Our target was a winged helix DNA-binding domain-containing protein from an Acidobacteriota bacterium. Its site was a largely hydrophobic stretch of helices and loops with polar edges, and our starting point was a 90-residue helical minibinder.

Target: MLIVLQTGSGLFVDFDRHLTSSARLSIVAALVNNDRLSFTELKARTGLADGNLHIQTKKLEEHGYLIKTKAPRGGRSVTFFHLSTEGLGAFELHIRKLQRILDARVTLPMPVSRVEYQDASRVW

Starting binder: SEEEDSNIIRELMELGDKAETPEDLEKFVKALKKAIKRLRKKFKKNGKSSEKKEKKLEQFEEMIEAFSGLDKETKAVYIQLFIVFLAFLQ

Predicted starting complex, target first:
């Protein structure tokens, strides 16, 4: 989806339509900060109703941004959701696009730093 | 409560997708402030409060207060950033 910003210079930003949905953006953001989440954990962090979460995770998986794996937990097989390499890259690009617009229009800082979501280690 | 938390988040998601009128944007801001207030309470209850998290919440609140003065396209960008930020804090 192409979003046109009227800046007098005619700046155009082509946003990823999968990430302009608030529900899908929330799902992806939750998985950036957590290596894997079960359906129940993802529901708790996003607040999405079961049916909506099923639909949105299916859309993200079909597009290639989300991967499902099965692993044992408490003696049973549990489905875990992961962000794919493509999904992480798409999210990072999405944030860069948002920041580029803000850099041209306002001086307020981004609420999230690049270091916080790119560093999977415990290092600051 | 968990039901109140779920209702707040559901409203945020609905308004984040379609907020264009001043009325809808005001509702979005109200819901966002409620979410932050409940998140602070949750952090204190779970013993997860930190100076770093509180400083980020203060930055978040400053952006919310500045939000009303932004043009429509800039508001749309901030709505998406608020969704991401809230997800990161949970």
């Amino acid at each position: 989806m192409l979003i046109v910003l009227q800046t007098g210079s005619g700046l155009f930003v082509d946003f990823d339509r999968h990430l302009t949905s608030s529900a899908r953006l929330s799902i992806v953001a939750a998985l950036v900060n957590n290596d894997r989440l079960s359906f129940t954990e993802l529901k708790a962090r996003t607040g999405l109703a079961d049916g909506n979460l099923h639909i949105q995770t299916k859309k993200l998986e079909e597009h290639g941004y989300l991967i499902k794996t099965k692993a044992p937990r408490g003696g049973r097989s549990v489905t875990f959701f992961h962000l794919s390499t493509e999904g992480l890259g798409a999210f990072e690009l999405h944030i860069r696009k948002l920041q580029r617009i803000l850099d041209a229009r306002v001086t307020l800082p981004m609420p999230v730093s690049r270091v916080e979501y790119q560093d999977a280690s415990r290092v600051w | 409560s968990e039901e109140e938390d779920s209702n707040i988040i559901r409203e945020l998601m609905e308004l984040g997708d379609k907020a264009e009128t001043p009325e809808d944007l005001e509702k979005f801001v109200k819901a966002l402030k409620k979410a932050i207030k409940r998140l602070r309470k949750k952090f204190k209850k779970n013993g997860k409060s930190s100076e770093k998290k509180e400083k980020k919440l203060e930055q978040f609140e400053e952006m919310i207060e500045a939000f009303s003065g932004l043009d429509k396209e800039t508001k749309a960008v901030y709505i998406q950033l608020f969704i991401v930020f809230l997800a990161f804090l949970q």

All the structures and outcomes here came from prediction rather than measurement, and real binding may differ.

The binder's fourth helix lay across the target's Leu25, Ala29, Phe91, Leu98 and Leu102, while its first helix reached the target's Ser22 and Gly47. Each mutant was built on the current lead, initially this starting design, and compared with it.

## Mutant 1: positions 81 and 85

With L81Y+F85Y, the modelled interface deteriorated sharply. The binder's Leu81 had rested against the target's Leu98 and Leu102, and its Phe85 against Val112. The mutant could not be placed reliably, so we can only suspect that tyrosine's bulk or hydroxyl suited this greasy surface poorly.

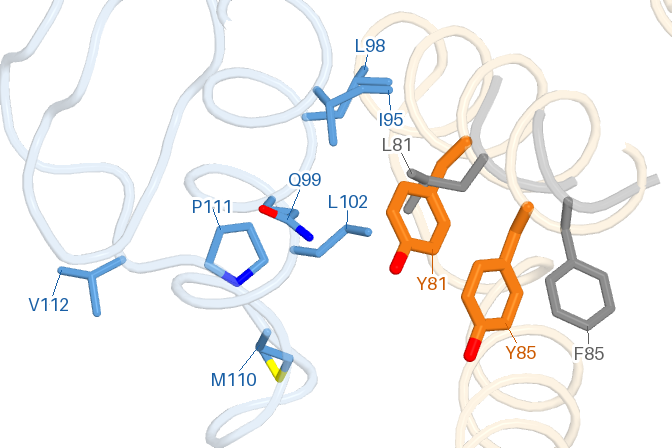
L81Y+F85Y near the target's Leu98, Leu102 and Val112, with old side chains gray, new ones orange and target residues blue. Dashes in these pictures mark polar contacts in a single prediction; the text goes by what most predictions agree on, which may be fewer bonds.

## Mutant 2: positions 66 and 78

A66H+Y78F underperformed badly in silico. The new His66 reached the target's Leu108, but Phe78 only grazed the target's Leu102, where tyrosine had made firm contact. The first helix also loosened around the target's Ser22 and Ser26. Neither substitution could be blamed individually.

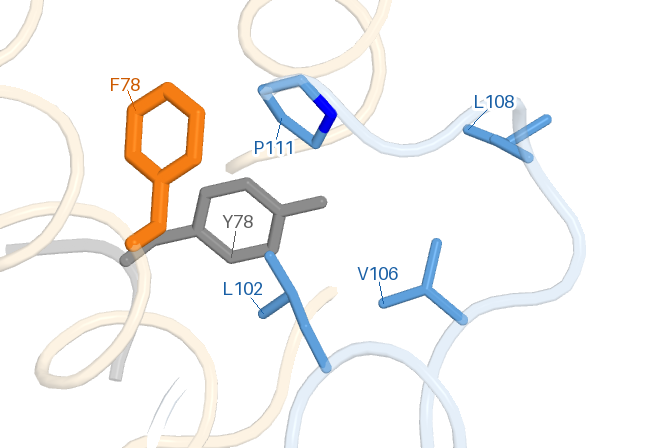
Y78F with the target's Leu102, Val106, Leu108 and Pro111.

## Mutant 3: positions 13 and 17

Predicted binding was much weaker for M13Q+D17F. Gln13 replaced methionine's packing with hydrogen bonds to the target's Ser22 and Ser26, while Phe17 could not keep aspartate's bonds to Ser22. Backbone hydrogen bonds to the target's Asn33 and Arg45 disappeared too, and the new bonds apparently did not compensate.

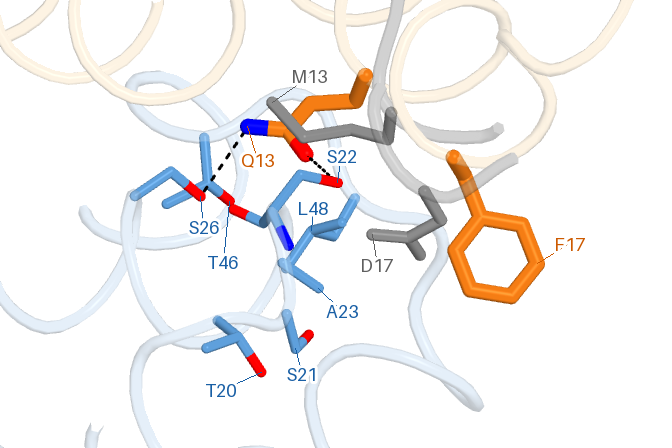
M13Q+D17F beside the target's Ser22 and Ser26.

## Mutant 4: position 81

L81M weakened predicted binding. Methionine stayed against the target's Leu98 but left Leu102, reaching instead to Met110, Pro111 and Val112. Despite that wider reach, the flexible chain may have fitted less snugly than branched leucine.

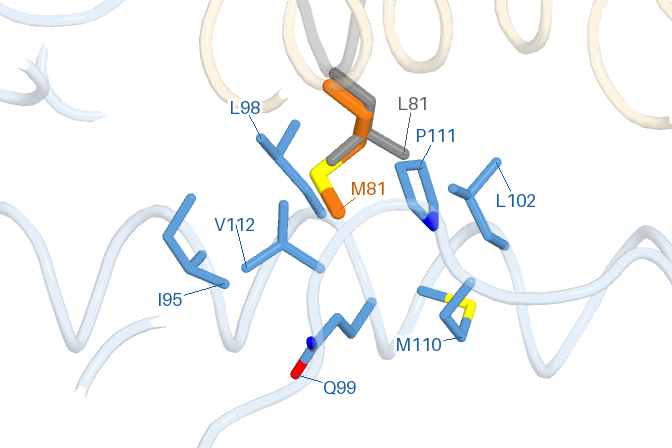
L81M among the target's Leu98, Leu102, Met110, Pro111 and Val112.

## Mutant 5: position 6

S6L underperformed in silico. In the first helix, serine had only brushed the target's Gly47, whereas leucine settled against the target's Ala44. Further contacts appeared elsewhere, so the contacts did not explain the decline.

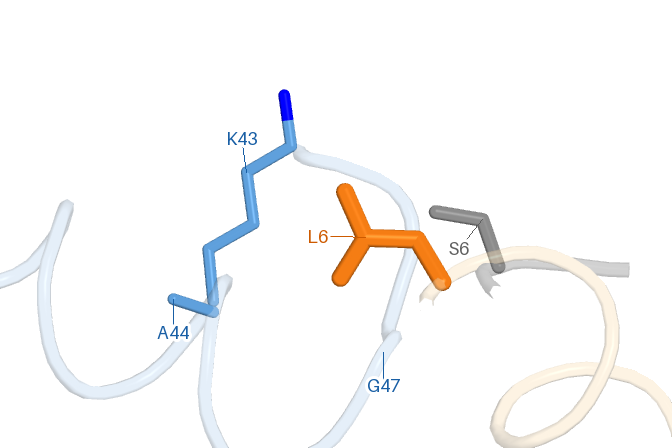
S6L near the target's Lys43, Ala44 and Gly47.

## Mutant 6: positions 16 and 63

The modelled interface deteriorated with G16W+M63I. Glycine had sat at the fringe of the target's Ser22, and tryptophan found no lasting partner. In the third helix, Ile63 kept methionine's contact with the target's Pro111. Contacts elsewhere were both gained and lost, leaving the cause unclear.

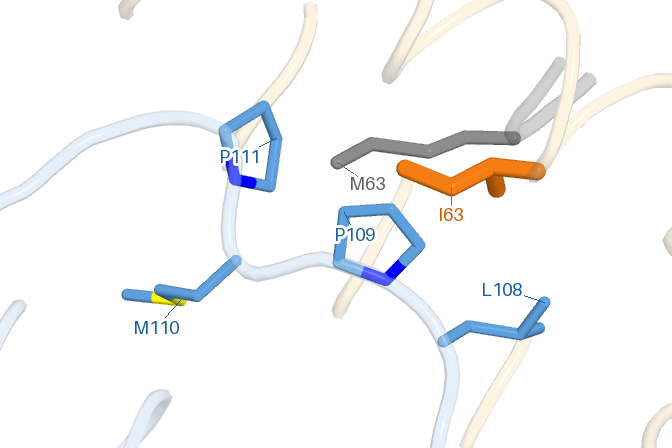
M63I with the target's Pro109, Met110 and Pro111.

## Mutant 7: positions 73 and 88

For E73Q+F88M, predicted binding was weaker. Gln73 largely gave up glutamate's contact with the target's Leu5. The binder's Phe88 had touched the target's Ala29, Val32, Asn33 and Phe91, with a backbone hydrogen bond to Asn33, but methionine retained only Ala29. That uncovered patch plausibly contributed.

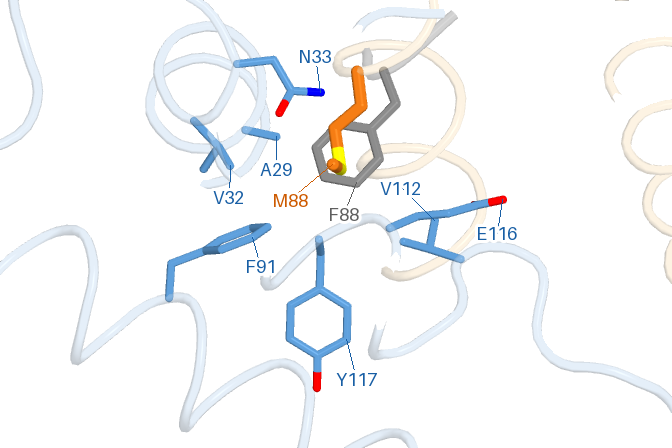
F88M facing the target's Ala29, Val32, Asn33 and Phe91.

## Mutant 8: positions 81 and 87

L81R+A87S underperformed the current lead in silico, and the binder shifted. Arg81 still lay along the target's Leu98 and Leu102 and added a hydrogen bond to Gln99, while Ser87 mostly lost alanine's contact with the target's Ala29. Polar groups may have been costly in these nonpolar surroundings.

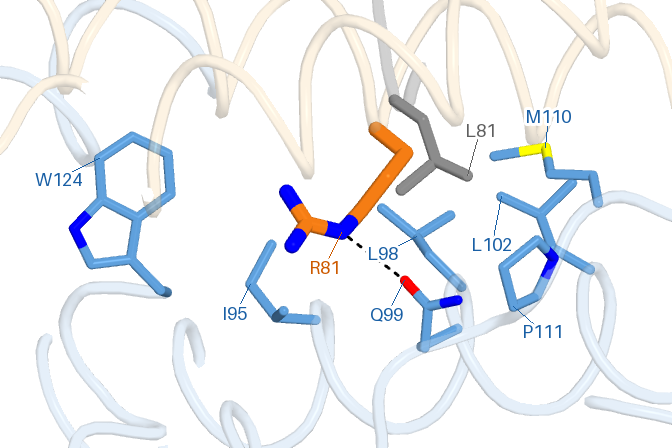
L81R with the target's Leu98, Gln99 and Leu102.

## Mutant 9: positions 80 and 81

Q80W+L81F made the modelled interface deteriorate severely, leaving no trustworthy placement. The binder's Gln80 had nestled against the target's Leu25 and Leu98 while hydrogen-bonding to His94. Putting large rings here and in place of the neighbouring Leu81 may have overcrowded the centre of the interface.

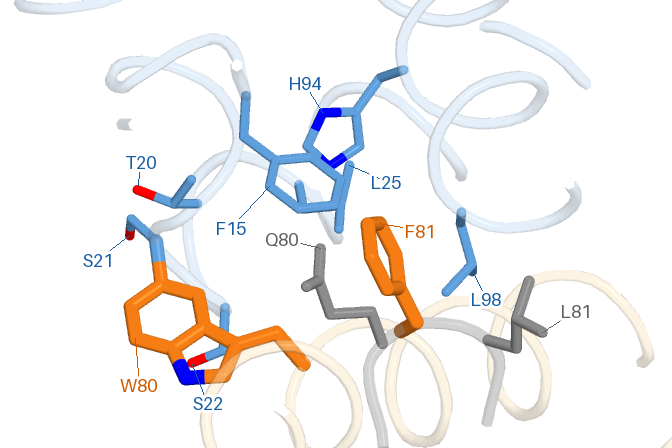
Q80W+L81F near the target's Leu25, His94 and Leu98.

## Mutant 10: position 81

Predicted binding weakened with L81V. Valine still touched the target's Leu98 and Leu102, but the binder moved, losing its Val77 contact with Leu98 and its backbone hydrogen bonds to the target's Asn33 and Arg45. The shorter side chain perhaps needed that movement to reach its partners.

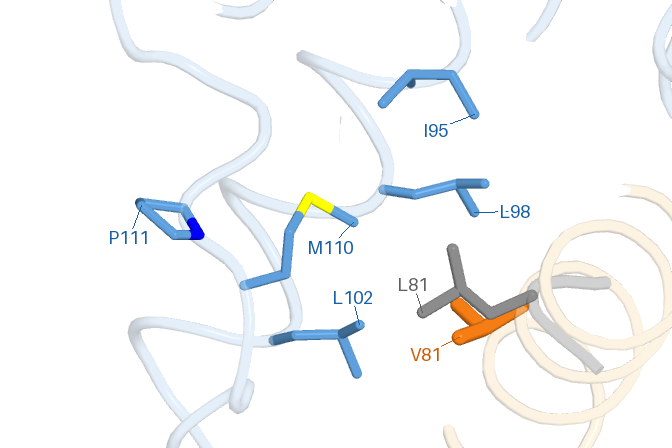
L81V with the target's Ile95, Leu98 and Leu102.

## Mutant 11: positions 17 and 81

D17A+L81F underperformed by a wide margin in silico, with no dependable binding arrangement. Alanine removed the side chain that had hydrogen-bonded to the target's Ser22. Every mutant with a ring at binder position 81 had now lost its pose, suggesting limited room, although each carried a second substitution.

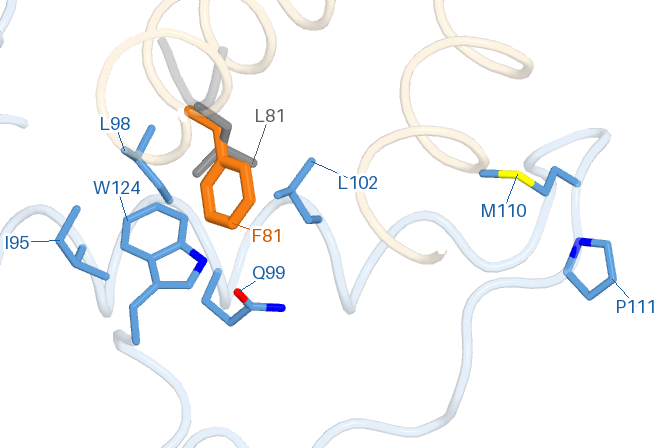
L81F among the target's Ile95, Leu98 and Leu102.

## Mutant 12: position 16

With G16L, the modelled interface improved, and this mutant became the current lead. Leucine rested against the target's Ser22, which glycine had hardly reached. The first helix adjusted: Ser6 and Arg10 engaged the target's Ala44 and Gly47, while Asp17 lost its bond to the Ser22 backbone. Leucine probably filled a modest gap that tryptophan had not suited, and may also have steadied the helix.

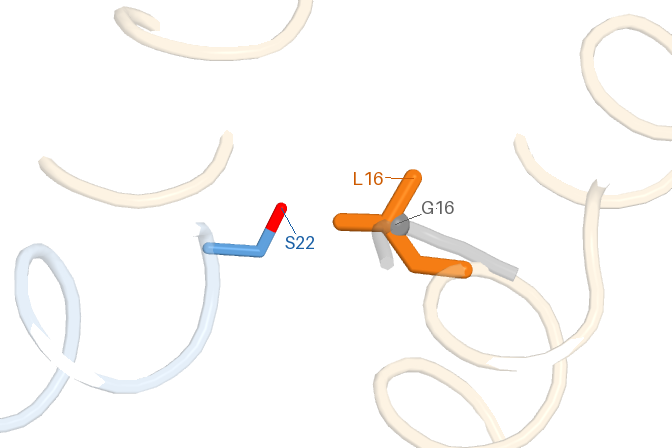
G16L beside the target's Ser22, with the old binder laid onto the new pose.

## Mutant 13: positions 29 and 53

V29M+K53N gave weaker predicted binding than the new lead. Binder position 29, in the second helix, had no persistent target contact before or after. Lys53 had leaned on the target's Trp124, and the shorter asparagine lost that contact, a possible part of the cost.

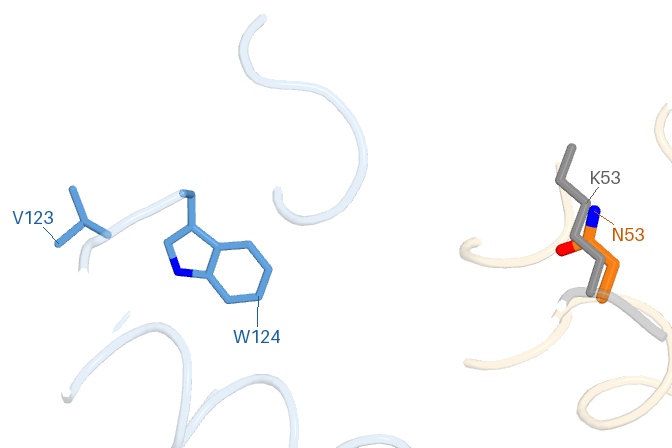
K53N near the target's Val123 and Trp124.

## Mutant 14: positions 9 and 78

The modelled interface deteriorated drastically for I9M+Y78E, and the binder's position became uncertain. Its Ile9 had only skimmed the target's Arg45, Thr46 and Gly47, whereas Tyr78 had lain against the target's Leu102. A carboxylate would be a poor partner for that leucine, though its effect was not isolated.

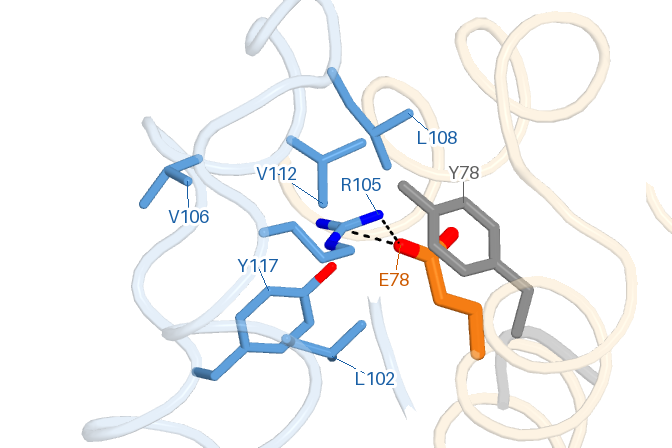
Y78E with the target's Leu102, Arg105 and Val106.

## Mutant 15: positions 53 and 87

Predicted binding was far weaker with K53P+A87L, which yielded no convincing pose. The binder's Lys53 had touched the target's Trp124, and its Ala87 the target's Ala29. Proline could have disrupted the third helix, and leucine could have been too large for alanine's space.

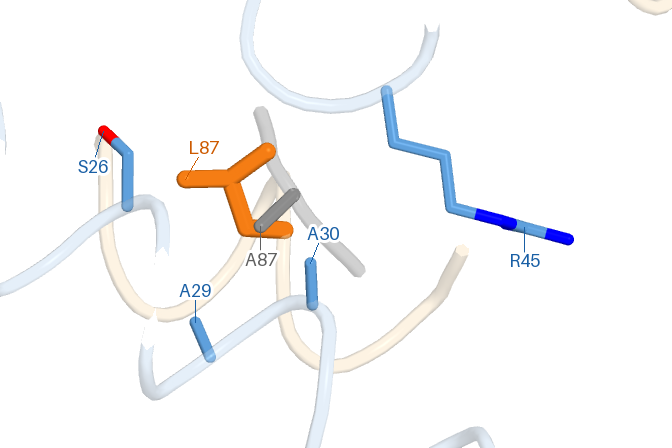
A87L facing the target's Ser26, Ala29 and Ala30.

## Mutant 16: positions 85 and 88

F85K+F88R outperformed the current lead in silico and replaced it. Lys85 traded phenylalanine's contact with the target's Pro111 for a salt bridge to Glu116. Arg88 gave up part of the old ring's footprint, including the target's Phe91, but lay against the target's Ala29, Val32 and Trp124 and hydrogen-bonded to their backbones. The binder's Glu73 also paired with the target's Arg105.

Long, positive side chains apparently suited this edge, offering bonds that phenylalanine's ring could not. The credit belonged to the pair.

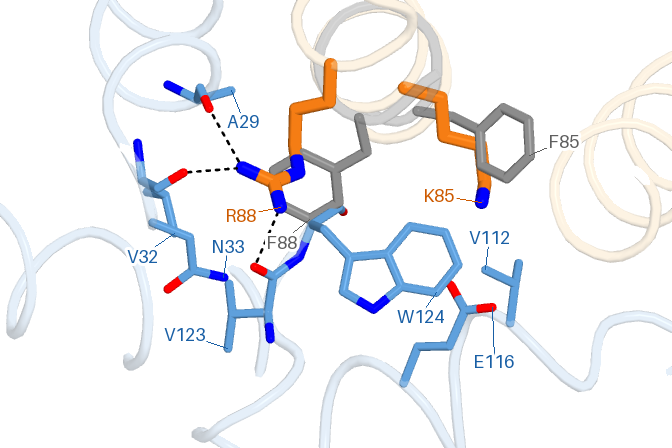
F85K+F88R with the target's Ala29, Val32, Glu116 and Trp124.

## Mutant 17: positions 9 and 59

With I9M+Q59E, the modelled interface deteriorated. Met9 touched the target's Thr46 instead of Gly47, and Glu59 lost glutamine's contact with the target's Pro111. The binder shifted, breaking its Arg88 hydrogen bonds to the target's Ala29 and Val32, which may explain the decline.

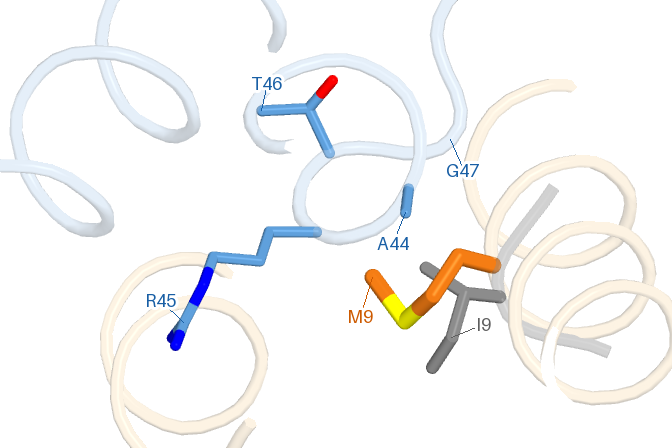
I9M beside the target's Thr46 and Gly47.

## Mutant 18: positions 13 and 59

M13V+Q59E underperformed heavily in silico. Val13 lost methionine's contact with the target's Ser22 and scarcely reached Thr46 and Leu48. Again Glu59 left the target's Pro111, the binder moved, and the same Arg88 bonds broke. That repetition cast suspicion on Q59E, while the steeper fall suggested that position 13 mattered too.

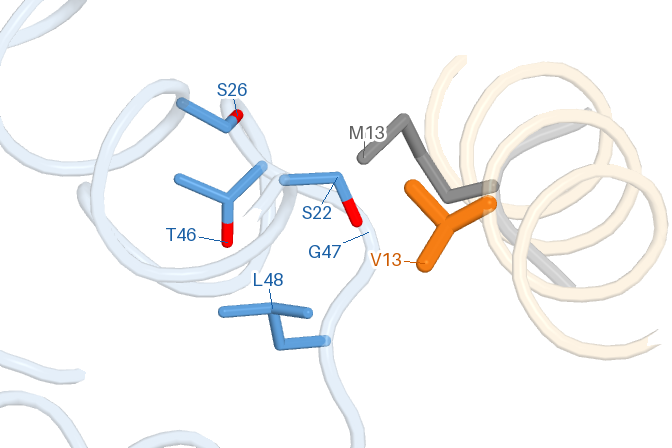
M13V near the target's Ser22, Thr46 and Leu48.

## What the target wanted

The best design was mutant 16, carrying G16L+F85K+F88R. It outperformed the starting binder in silico, and its interface was predicted with confidence.

Final binder: SEEEDSNIIRELMELLDKAETPEDLEKFVKALKKAIKRLRKKFKKNGKSSEKKEKKLEQFEEMIEAFSGLDKETKAVYIQLFIVKLARLQ

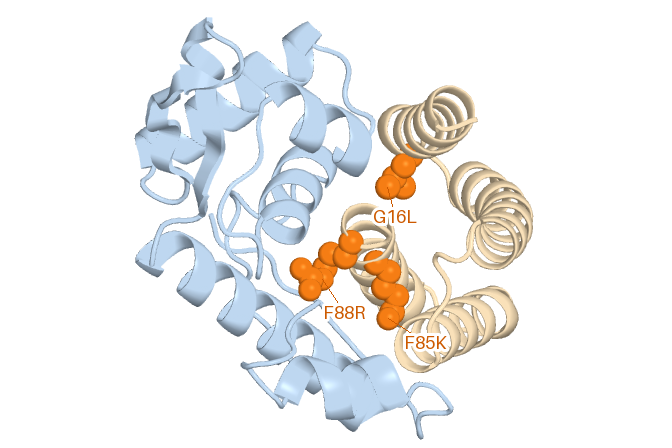
The final complex, with the target pale blue, the binder pale orange and side chains differing from the start as orange spheres.

The predictions favored a closely fitting, mostly nonpolar fourth helix. The binder's Val77, Tyr78, Leu81, Ile83 and Val84 covered the surface formed by the target's Leu25, Phe91, Leu98 and Leu102, with Gln80 bonding to the target's His94 and a small Ala87 against its Ala29. Leucine was preferred at binder position 81, where even methionine or valine alone weakened predicted binding.

At the edges, the predictions favored complementary polar groups. The binder's Asp71, Glu73 and Thr74 engaged the target's Arg105, its Lys85 paired with Glu116, and its Arg88 bonded to the target's backbone. In the first helix, they favored keeping Met13 and using leucine at position 16, although the latter's contact with the target's Ser22 did not persist in the final model.

The changes to avoid, judged mostly from paired substitutions, were rings at binder positions 80 and 81, larger or polar residues at 87, glutamate at 59 or 78, and proline within the third helix. Extra contacts alone did not guarantee stronger predicted binding.